# Substitutions in a minibinder against a DUF6881 protein

Target, a DUF6881 domain-containing protein from Actinomycetes: MRYVKVAWIHDFSNEPVLYFSELDEGGYETRRVQIYRDGRAEWADEDFETGAVGLAEIPFPPVEEISIRGEFAAEEIGSEEFGRAWSEARSSS

Starting minibinder, 89 residues: RRYTFRQIIERILEGLKEDDPELARFKQLGQAGDEQFEELVEEARRRGVPYRVIEREDGKIIIVESENYEVEATFYGNLVIIVAREKER

Predicted structure:
């Protein structure tokens, strides 16, 4: 498993600004946390999606290709950082 | 939920034909290039889904839409960014 954190820089008030993704060996997202500007979090996994949050359906691109774009800040993270985001999202939901 | 890019195109365009509010959850990054861009343009045209293309120095954008929703797909080299949202009034 790999873990990725992506910040999406934009001015929308009701769109997520931060994503945490768990990826399998093929680059497919298996868990996601998305965080809004006001700090609210939503989550999805392979068994649970909503109209507001779902898993990516095509393979995730290389982190370095994402970070070239100025509207994104992407980095690989550890399982512990992902796990904290996941637990916090599950607790606040 | 593992799809080819063709299958994602079909799901997006079908949702737009139905003006489906669950389209707004489509927010994803992927690997796609000029071939996939042309495939989306051609399929939107073939299905009669309204679309527009914006060409930029560093990339291409196709916006496909329904009455209440739009899906913006931006292609930068081998990177695609897909963002769906509800239209403003």
């Amino acid at each position: 498993m790999r873990y990725v954190k992506v910040a999406w820089i934009h001015d929308f008030s009701n769109e997520p600004v931060l994503y945490f993704s768990e990826l399998d060996e093929g680059g497919y997202e298996t868990r996601r946390v998305q965080i809004y500007r006001d700090g609210r979090a939503e989550w999805a996994d392979e068994d649970f999606e909503t109209g507001a949050v779902g898993l990516a359906e095509i393979p995730f691109p290389p982190v370095e290709e994402i970070s070239i774009r100025g509207e994104f800040a992407a980095e690989e993270i550890g399982s512990e950082e992902f796990g904290r985001a996941w637990s916090e999202a599950r607790s606040s939901s | 939920r593992r799809y080819t890019f063709r299958q994602i195109i079909e799901r997006i365009l079908e949702g737009l034909k139905e003006d489906d509010p669950e389209l707004a959850r489509f927010k994803q990054l992927g690997q796609a290039g000029d071939e996939q861009f042309e495939e989306l343009v051609e399929e939107a045209r073939r299905r009669g889904v309204p679309y527009r293309v914006i060409e930029r120095e560093d990339g291409k954008i196709i916006i496909v839409e329904s009455e209440n929703y739009e899906v913006e797909a931006t292609f930068y080299g081998n990177l695609v960014i897909i963002v769906a949202r509800e239209k403003e009034r």

The site on the target combines aromatic strand residues (W8, Y19, F72), a helix bearing E65 and I66, and loops rich in prolines and acidic residues (E15, D24, E49, E57). The binder faces it with its N-terminal region, helix 2, strands 1 and 5, and nearby loops.

All structures and binding changes here are computed predictions, not laboratory measurements. Each round compares one binder substitution with the parent sequence, the best design up to that point.

## Round 1: I81H

Should I81H be carried forward?

Result: Yes; it is predicted to boost binding greatly. On binder strand 5, isoleucine contacts only target F72. Histidine keeps that contact, reaches target W8 and hydrogen-bonds to target Y19. A ring with polar nitrogens probably suits this aromatic patch and its hydroxyl group. I81H joins the parent sequence.

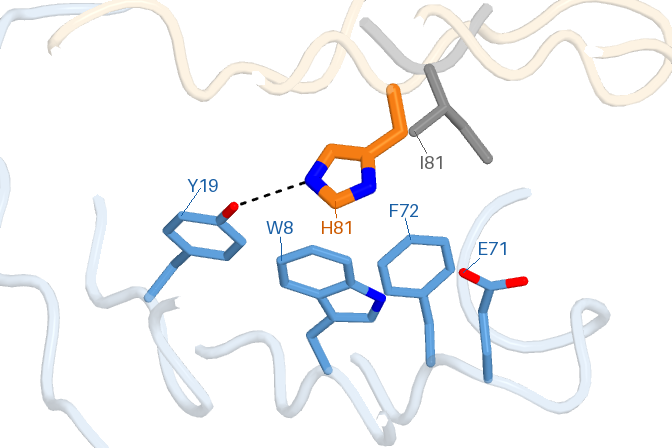
I81H, with the old side chain gray, the new one orange, and target residues including W8, Y19 and F72 blue. Dashes in these pictures mark polar contacts in a single prediction; the discussion ignores those that don't recur across predictions.

## Round 2: R2M

Evaluate R2M: better binder, worse binder, or equivalent?

Result: A far worse binder, as modelled. Binder loop residue R2 forms a salt bridge with target D24 and rests against target Y28. Methionine retains the Y28 contact but has no charge to offer D24. Binder R1 and R25 also lose their salt bridges to target E49, so the damage may spread beyond one pair.

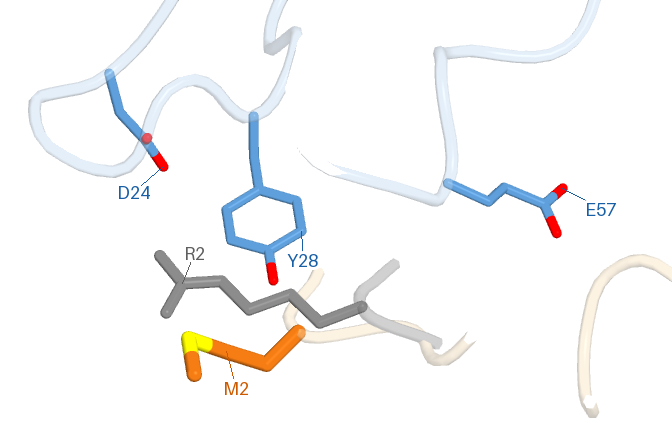
R2M with target D24, Y28 and E57.

## Round 3: K27T

Is the K27T variant a stronger or weaker binder than the parent sequence?

Result: Weaker, by prediction. On binder strand 1, K27 pairs with target E15 and lies against target P16. Threonine preserves the backbone hydrogen bond to target R32 and meets target Y19, but is apparently too short and too neutral to replace lysine.

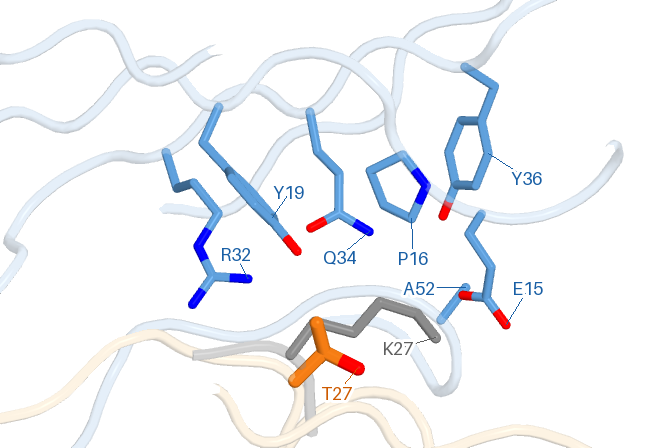
K27T with target E15, P16, Y19 and R32.

## Round 4: G30R

Is the G30R variant a poorer binder than the parent sequence?

Result: Yes, it is expected to be much poorer. G30, on binder strand 1, only grazes target I58, P59 and P61. The variant cannot be placed reliably on the target, so its contacts are unknown. There may simply be no room for arginine.

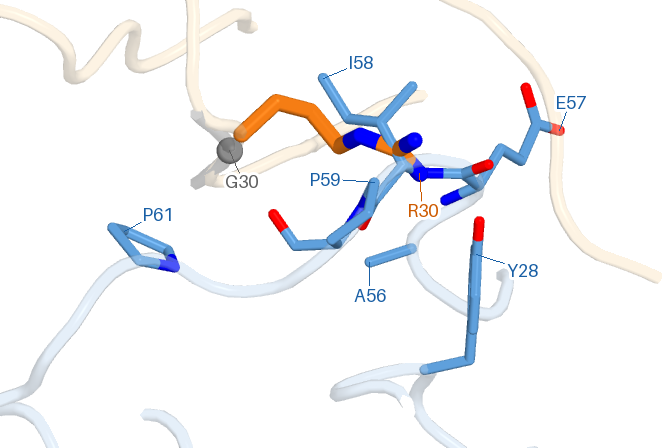
G30R laid onto the parent's pose, with target I58, P59 and P61.

## Round 5: Y76A

Does Y76A damage the interface?

Result: Yes, predicted binding suffers. Binder loop residue Y76 lies against target R69, E71 and F72, hydrogen-bonding to E71 and, through the backbone, to R69. Alanine merely touches R69, suggesting that the large, polar ring helps secure this loop.

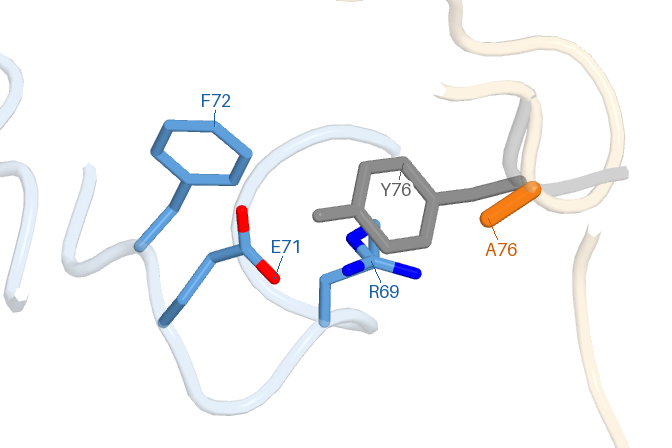
Y76A with target R69, E71 and F72.

## Round 6: K27L

Briefly, what does K27L do to binding?

Result: It severely impairs computed binding. Leucine keeps the contact with target P16 and the backbone bond to target R32, and adds target Y19, but the salt bridge to target E15 disappears. As with threonine, a new contact seems unable to make up for the charge.

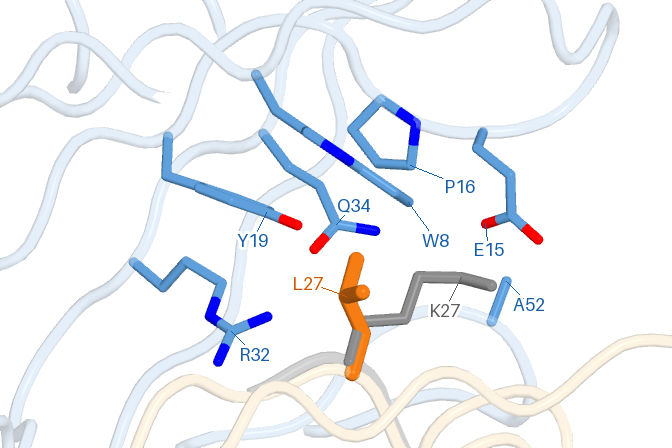
K27L with target E15, P16, Y19 and R32.

## Round 7: E22V

Should E22V go into the parent sequence?

Result: No; it is predicted to undermine binding. On binder helix 2, glutamate just brushes target T50 and G51, and valine brushes only G51. These faint contacts do not explain the decline, although valine generally fits helices less well.

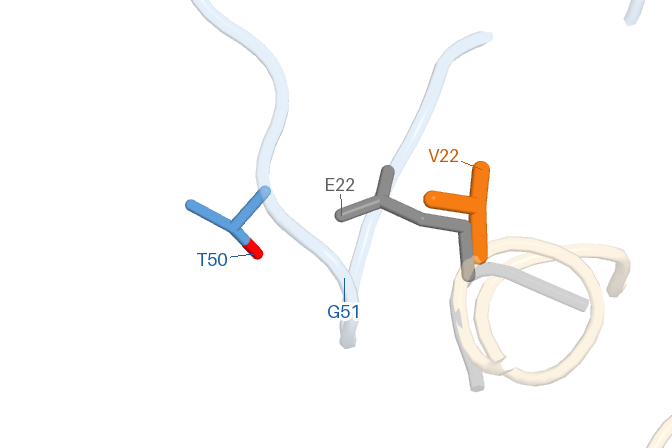
E22V with target T50 and G51.

## Round 8: L79F

Does L79F make a better, worse or equivalent binder?

Result: A better binder, as modelled. On binder strand 5, leucine touches target P61 and E65. Phenylalanine holds both and extends to target I66, R69 and F72, so its broad ring probably fills the space beside the target helix more completely. Binder N78 also gains a hydrogen bond to target E65. L79F joins I81H in the parent sequence.

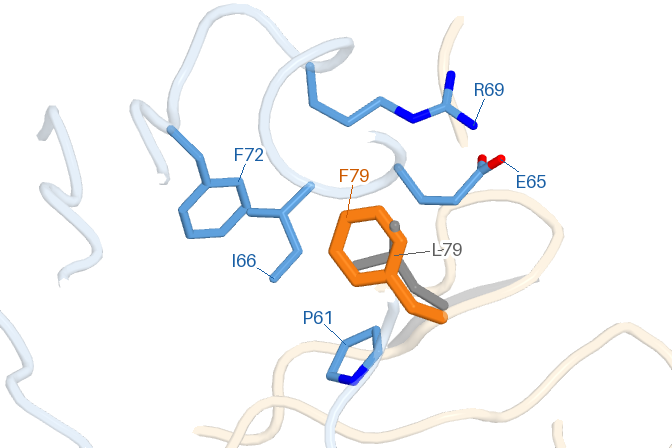
L79F with target P61, E65, I66, R69 and F72.

## Round 9: A24L

Is the A24L variant stronger or weaker than the parent sequence?

Result: Weaker in predicted binding. At this position on binder helix 2, alanine and leucine alike only skim target G51 and A52. The extra bulk finds no new partner, and the contacts leave the loss unexplained.

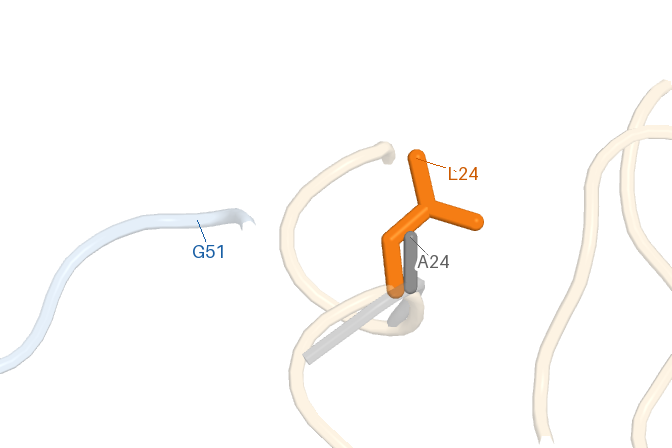
A24L with target G51.

## Round 10: Q28N

Does Q28N make a poorer binder of the target?

Result: Yes, a far poorer one by prediction. On binder strand 1, both amides contact target A56 and hydrogen-bond to the backbone of target E57, so the local contacts give no explanation. The shorter asparagine may force a shift: binder Q31 loses packing with target P59, and binder N78 its hydrogen bond to target E65.

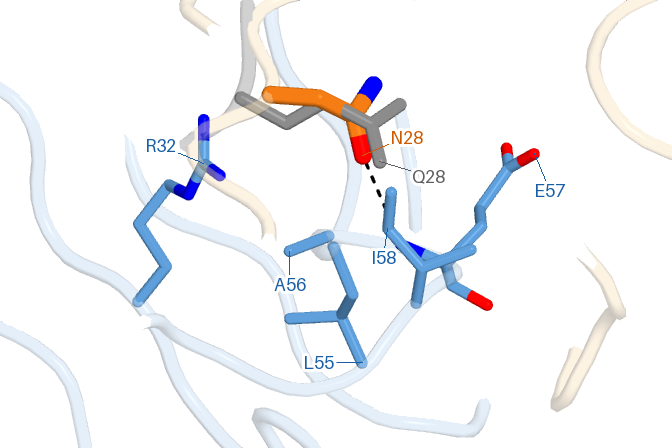
Q28N with target A56, E57 and I58.

## Round 11: H81I

Does H81I harm the interface?

Result: Yes, modelled binding suffers greatly. Restoring isoleucine leaves the contact with target F72 but removes the one with target W8 and the hydrogen bond to target Y19. This mirrors round 1 and suggests that binder F79 cannot stand in for the histidine.

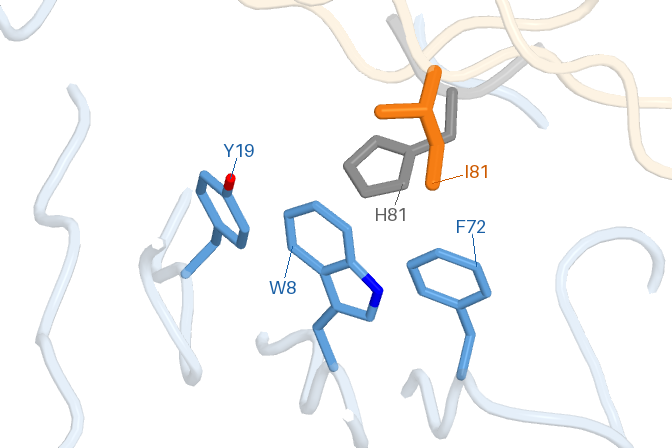
H81I with target W8, Y19 and F72.

## Round 12: L29R

In short, how does L29R affect binding?

Result: It sharply impairs predicted binding. L29, on binder strand 1, nestles among target V6, F60, P61 and F72. No trustworthy arrangement of the complex emerges with arginine, plausibly because burying a charge among these nonpolar side chains is costly.

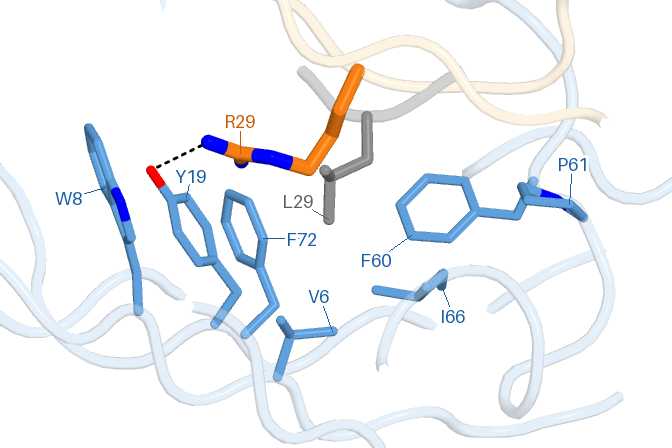
L29R with target V6, F60, P61 and F72.

## Round 13: R25M

Should R25M be kept?

Result: No; it is expected to weaken binding greatly. R25, on binder helix 2, runs along target T50 to V53 and forms a salt bridge with target E49. Methionine retains most of that packing and the backbone hydrogen bond with target G51, which points to the missing charge as the main cost.

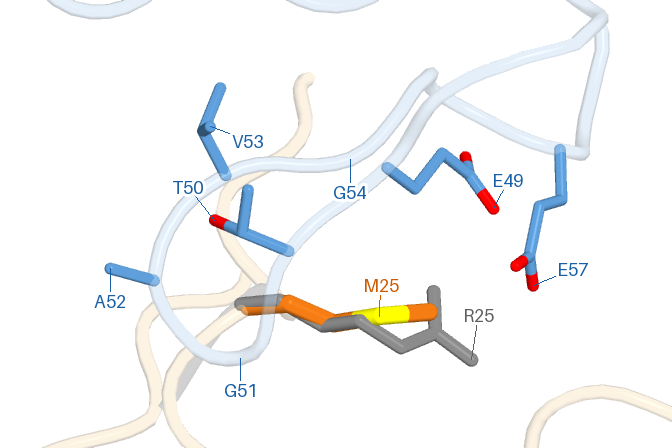
R25M with the target loop from E49 to G54.

## Round 14: R25Y

Evaluate R25Y: better, worse, or equivalent?

Result: Far worse in computed binding. Tyrosine touches only target G51 and A52, giving up both the E49 salt bridge and the G51 backbone bond. A rigid, neutral ring appears no better able than methionine to replace arginine.

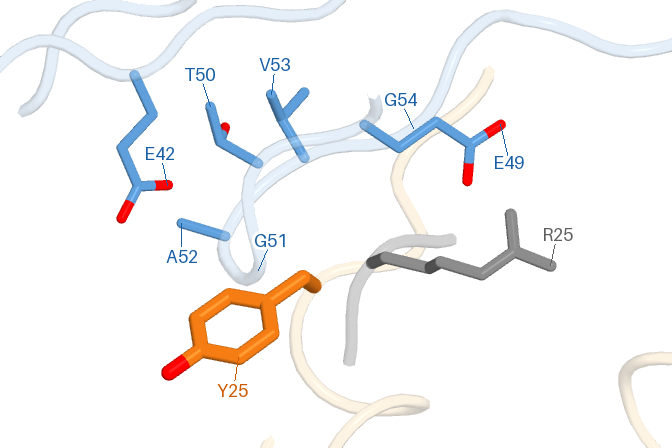
R25Y with target E49, G51 and A52.

## Round 15: Y76Q

Does Y76Q give a stronger or weaker binder?

Result: Much weaker, as predicted. Glutamine trades tyrosine's contact with target R69 for hydrogen bonds to the backbone of target S67, E71 and F72. Meanwhile, binder R25 loses its bonds to target E49 and G51, and binder E72 approaches the like-charged target E71. These wider changes may outweigh the local gains.

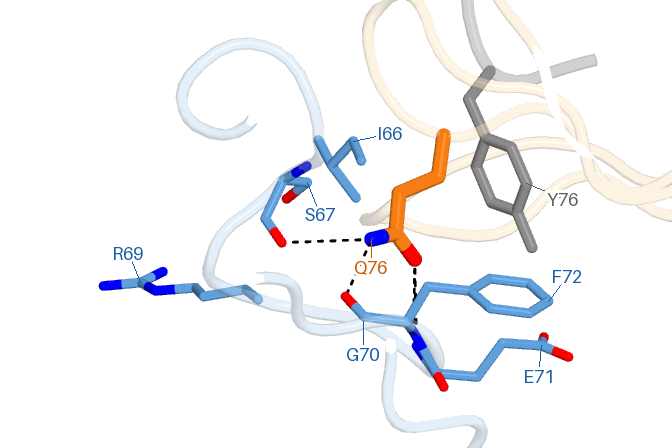
Y76Q with target S67, R69, E71 and F72.

## Round 16: Y3F

Is the Y3F variant a poorer binder than the parent sequence?

Result: No, it is modelled as roughly equivalent. In this binder loop, either ring leans on target E57, and the hydrogen bond to E57 runs between backbones. The hydroxyl therefore looks dispensable. The parent sequence keeps Y3.

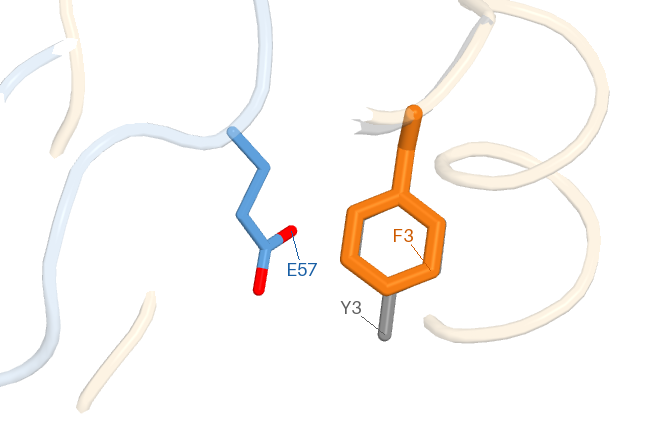
Y3F with target E57.

## Round 17: R2Q

Would R2Q damage the interface?

Result: Yes, binding is predicted to suffer. Like methionine, glutamine stays against target Y28 but loses the salt bridge to target D24. The decline is milder than with R2M, though the parent sequences differ. Both results suggest that the positive charge matters.

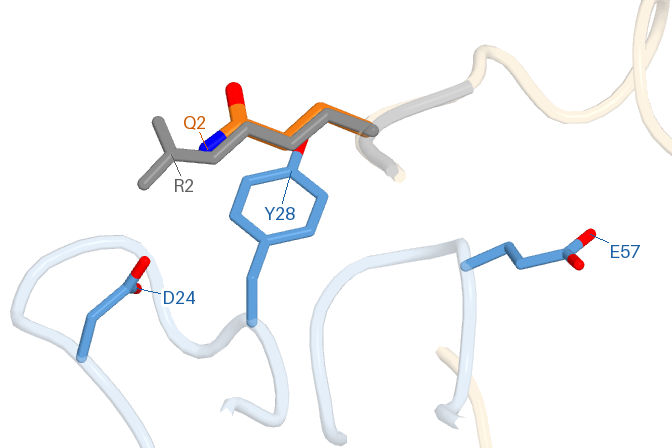
R2Q with target D24, Y28 and E57.

## Round 18: K27Y

Briefly, what is the effect of K27Y?

Result: It greatly impairs modelled binding. Tyrosine sits against target Y19 and R32 but forfeits the salt bridge to target E15 and the backbone bond to R32. Binder H81 also loses its hydrogen bond to target Y19, perhaps through crowding by the new ring.

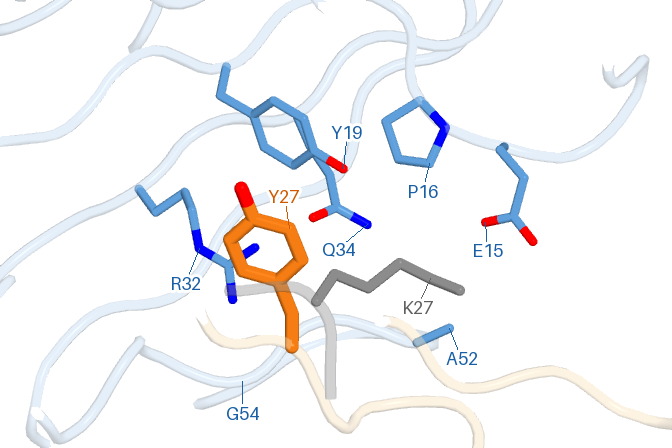
K27Y with target E15, P16, Y19 and R32.

## The best design: I81H+L79F

The best design in this series is I81H+L79F, which is predicted to bind far better than the starting minibinder.

Its sequence: RRYTFRQIIERILEGLKEDDPELARFKQLGQAGDEQFEELVEEARRRGVPYRVIEREDGKIIIVESENYEVEATFYGNFVHIVAREKER

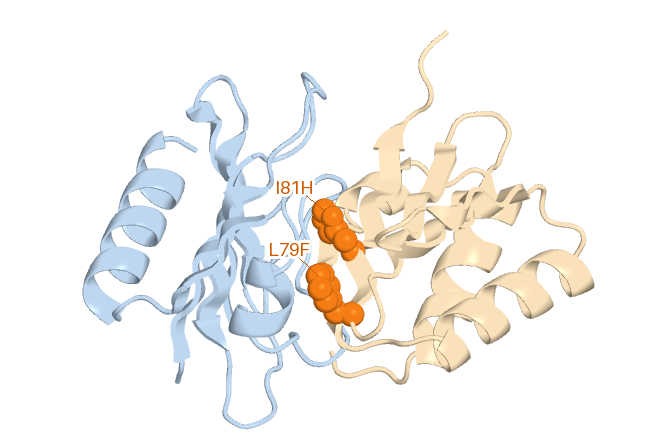
The whole complex, with the target pale blue, the binder pale orange, and binder F79 and H81 as orange spheres.

## What this target wants from a binder

The predictions favor close packing around target F72. Binder position 29 suits a nonpolar side chain such as leucine, and position 79 the broader ring of phenylalanine. Position 81 does better with histidine, which can both contact target W8 and hydrogen-bond to target Y19. At binder position 76, tyrosine is preferred to alanine or glutamine.

They also favor long, positive side chains facing the target's acidic loops: binder R2 with target D24, binder R25 with target E49, and binder K27 with target E15. Every neutral replacement tried at these positions lowers predicted binding, even when much of the packing survives.

On binder strand 1, the predictions favor keeping Q28 at full length and avoiding arginine at positions 29 and 30. They also disfavor the hydrophobic substitutions E22V and A24L at the interface edge, for reasons the contacts do not reveal. Binder position 3 accepts either tyrosine or phenylalanine.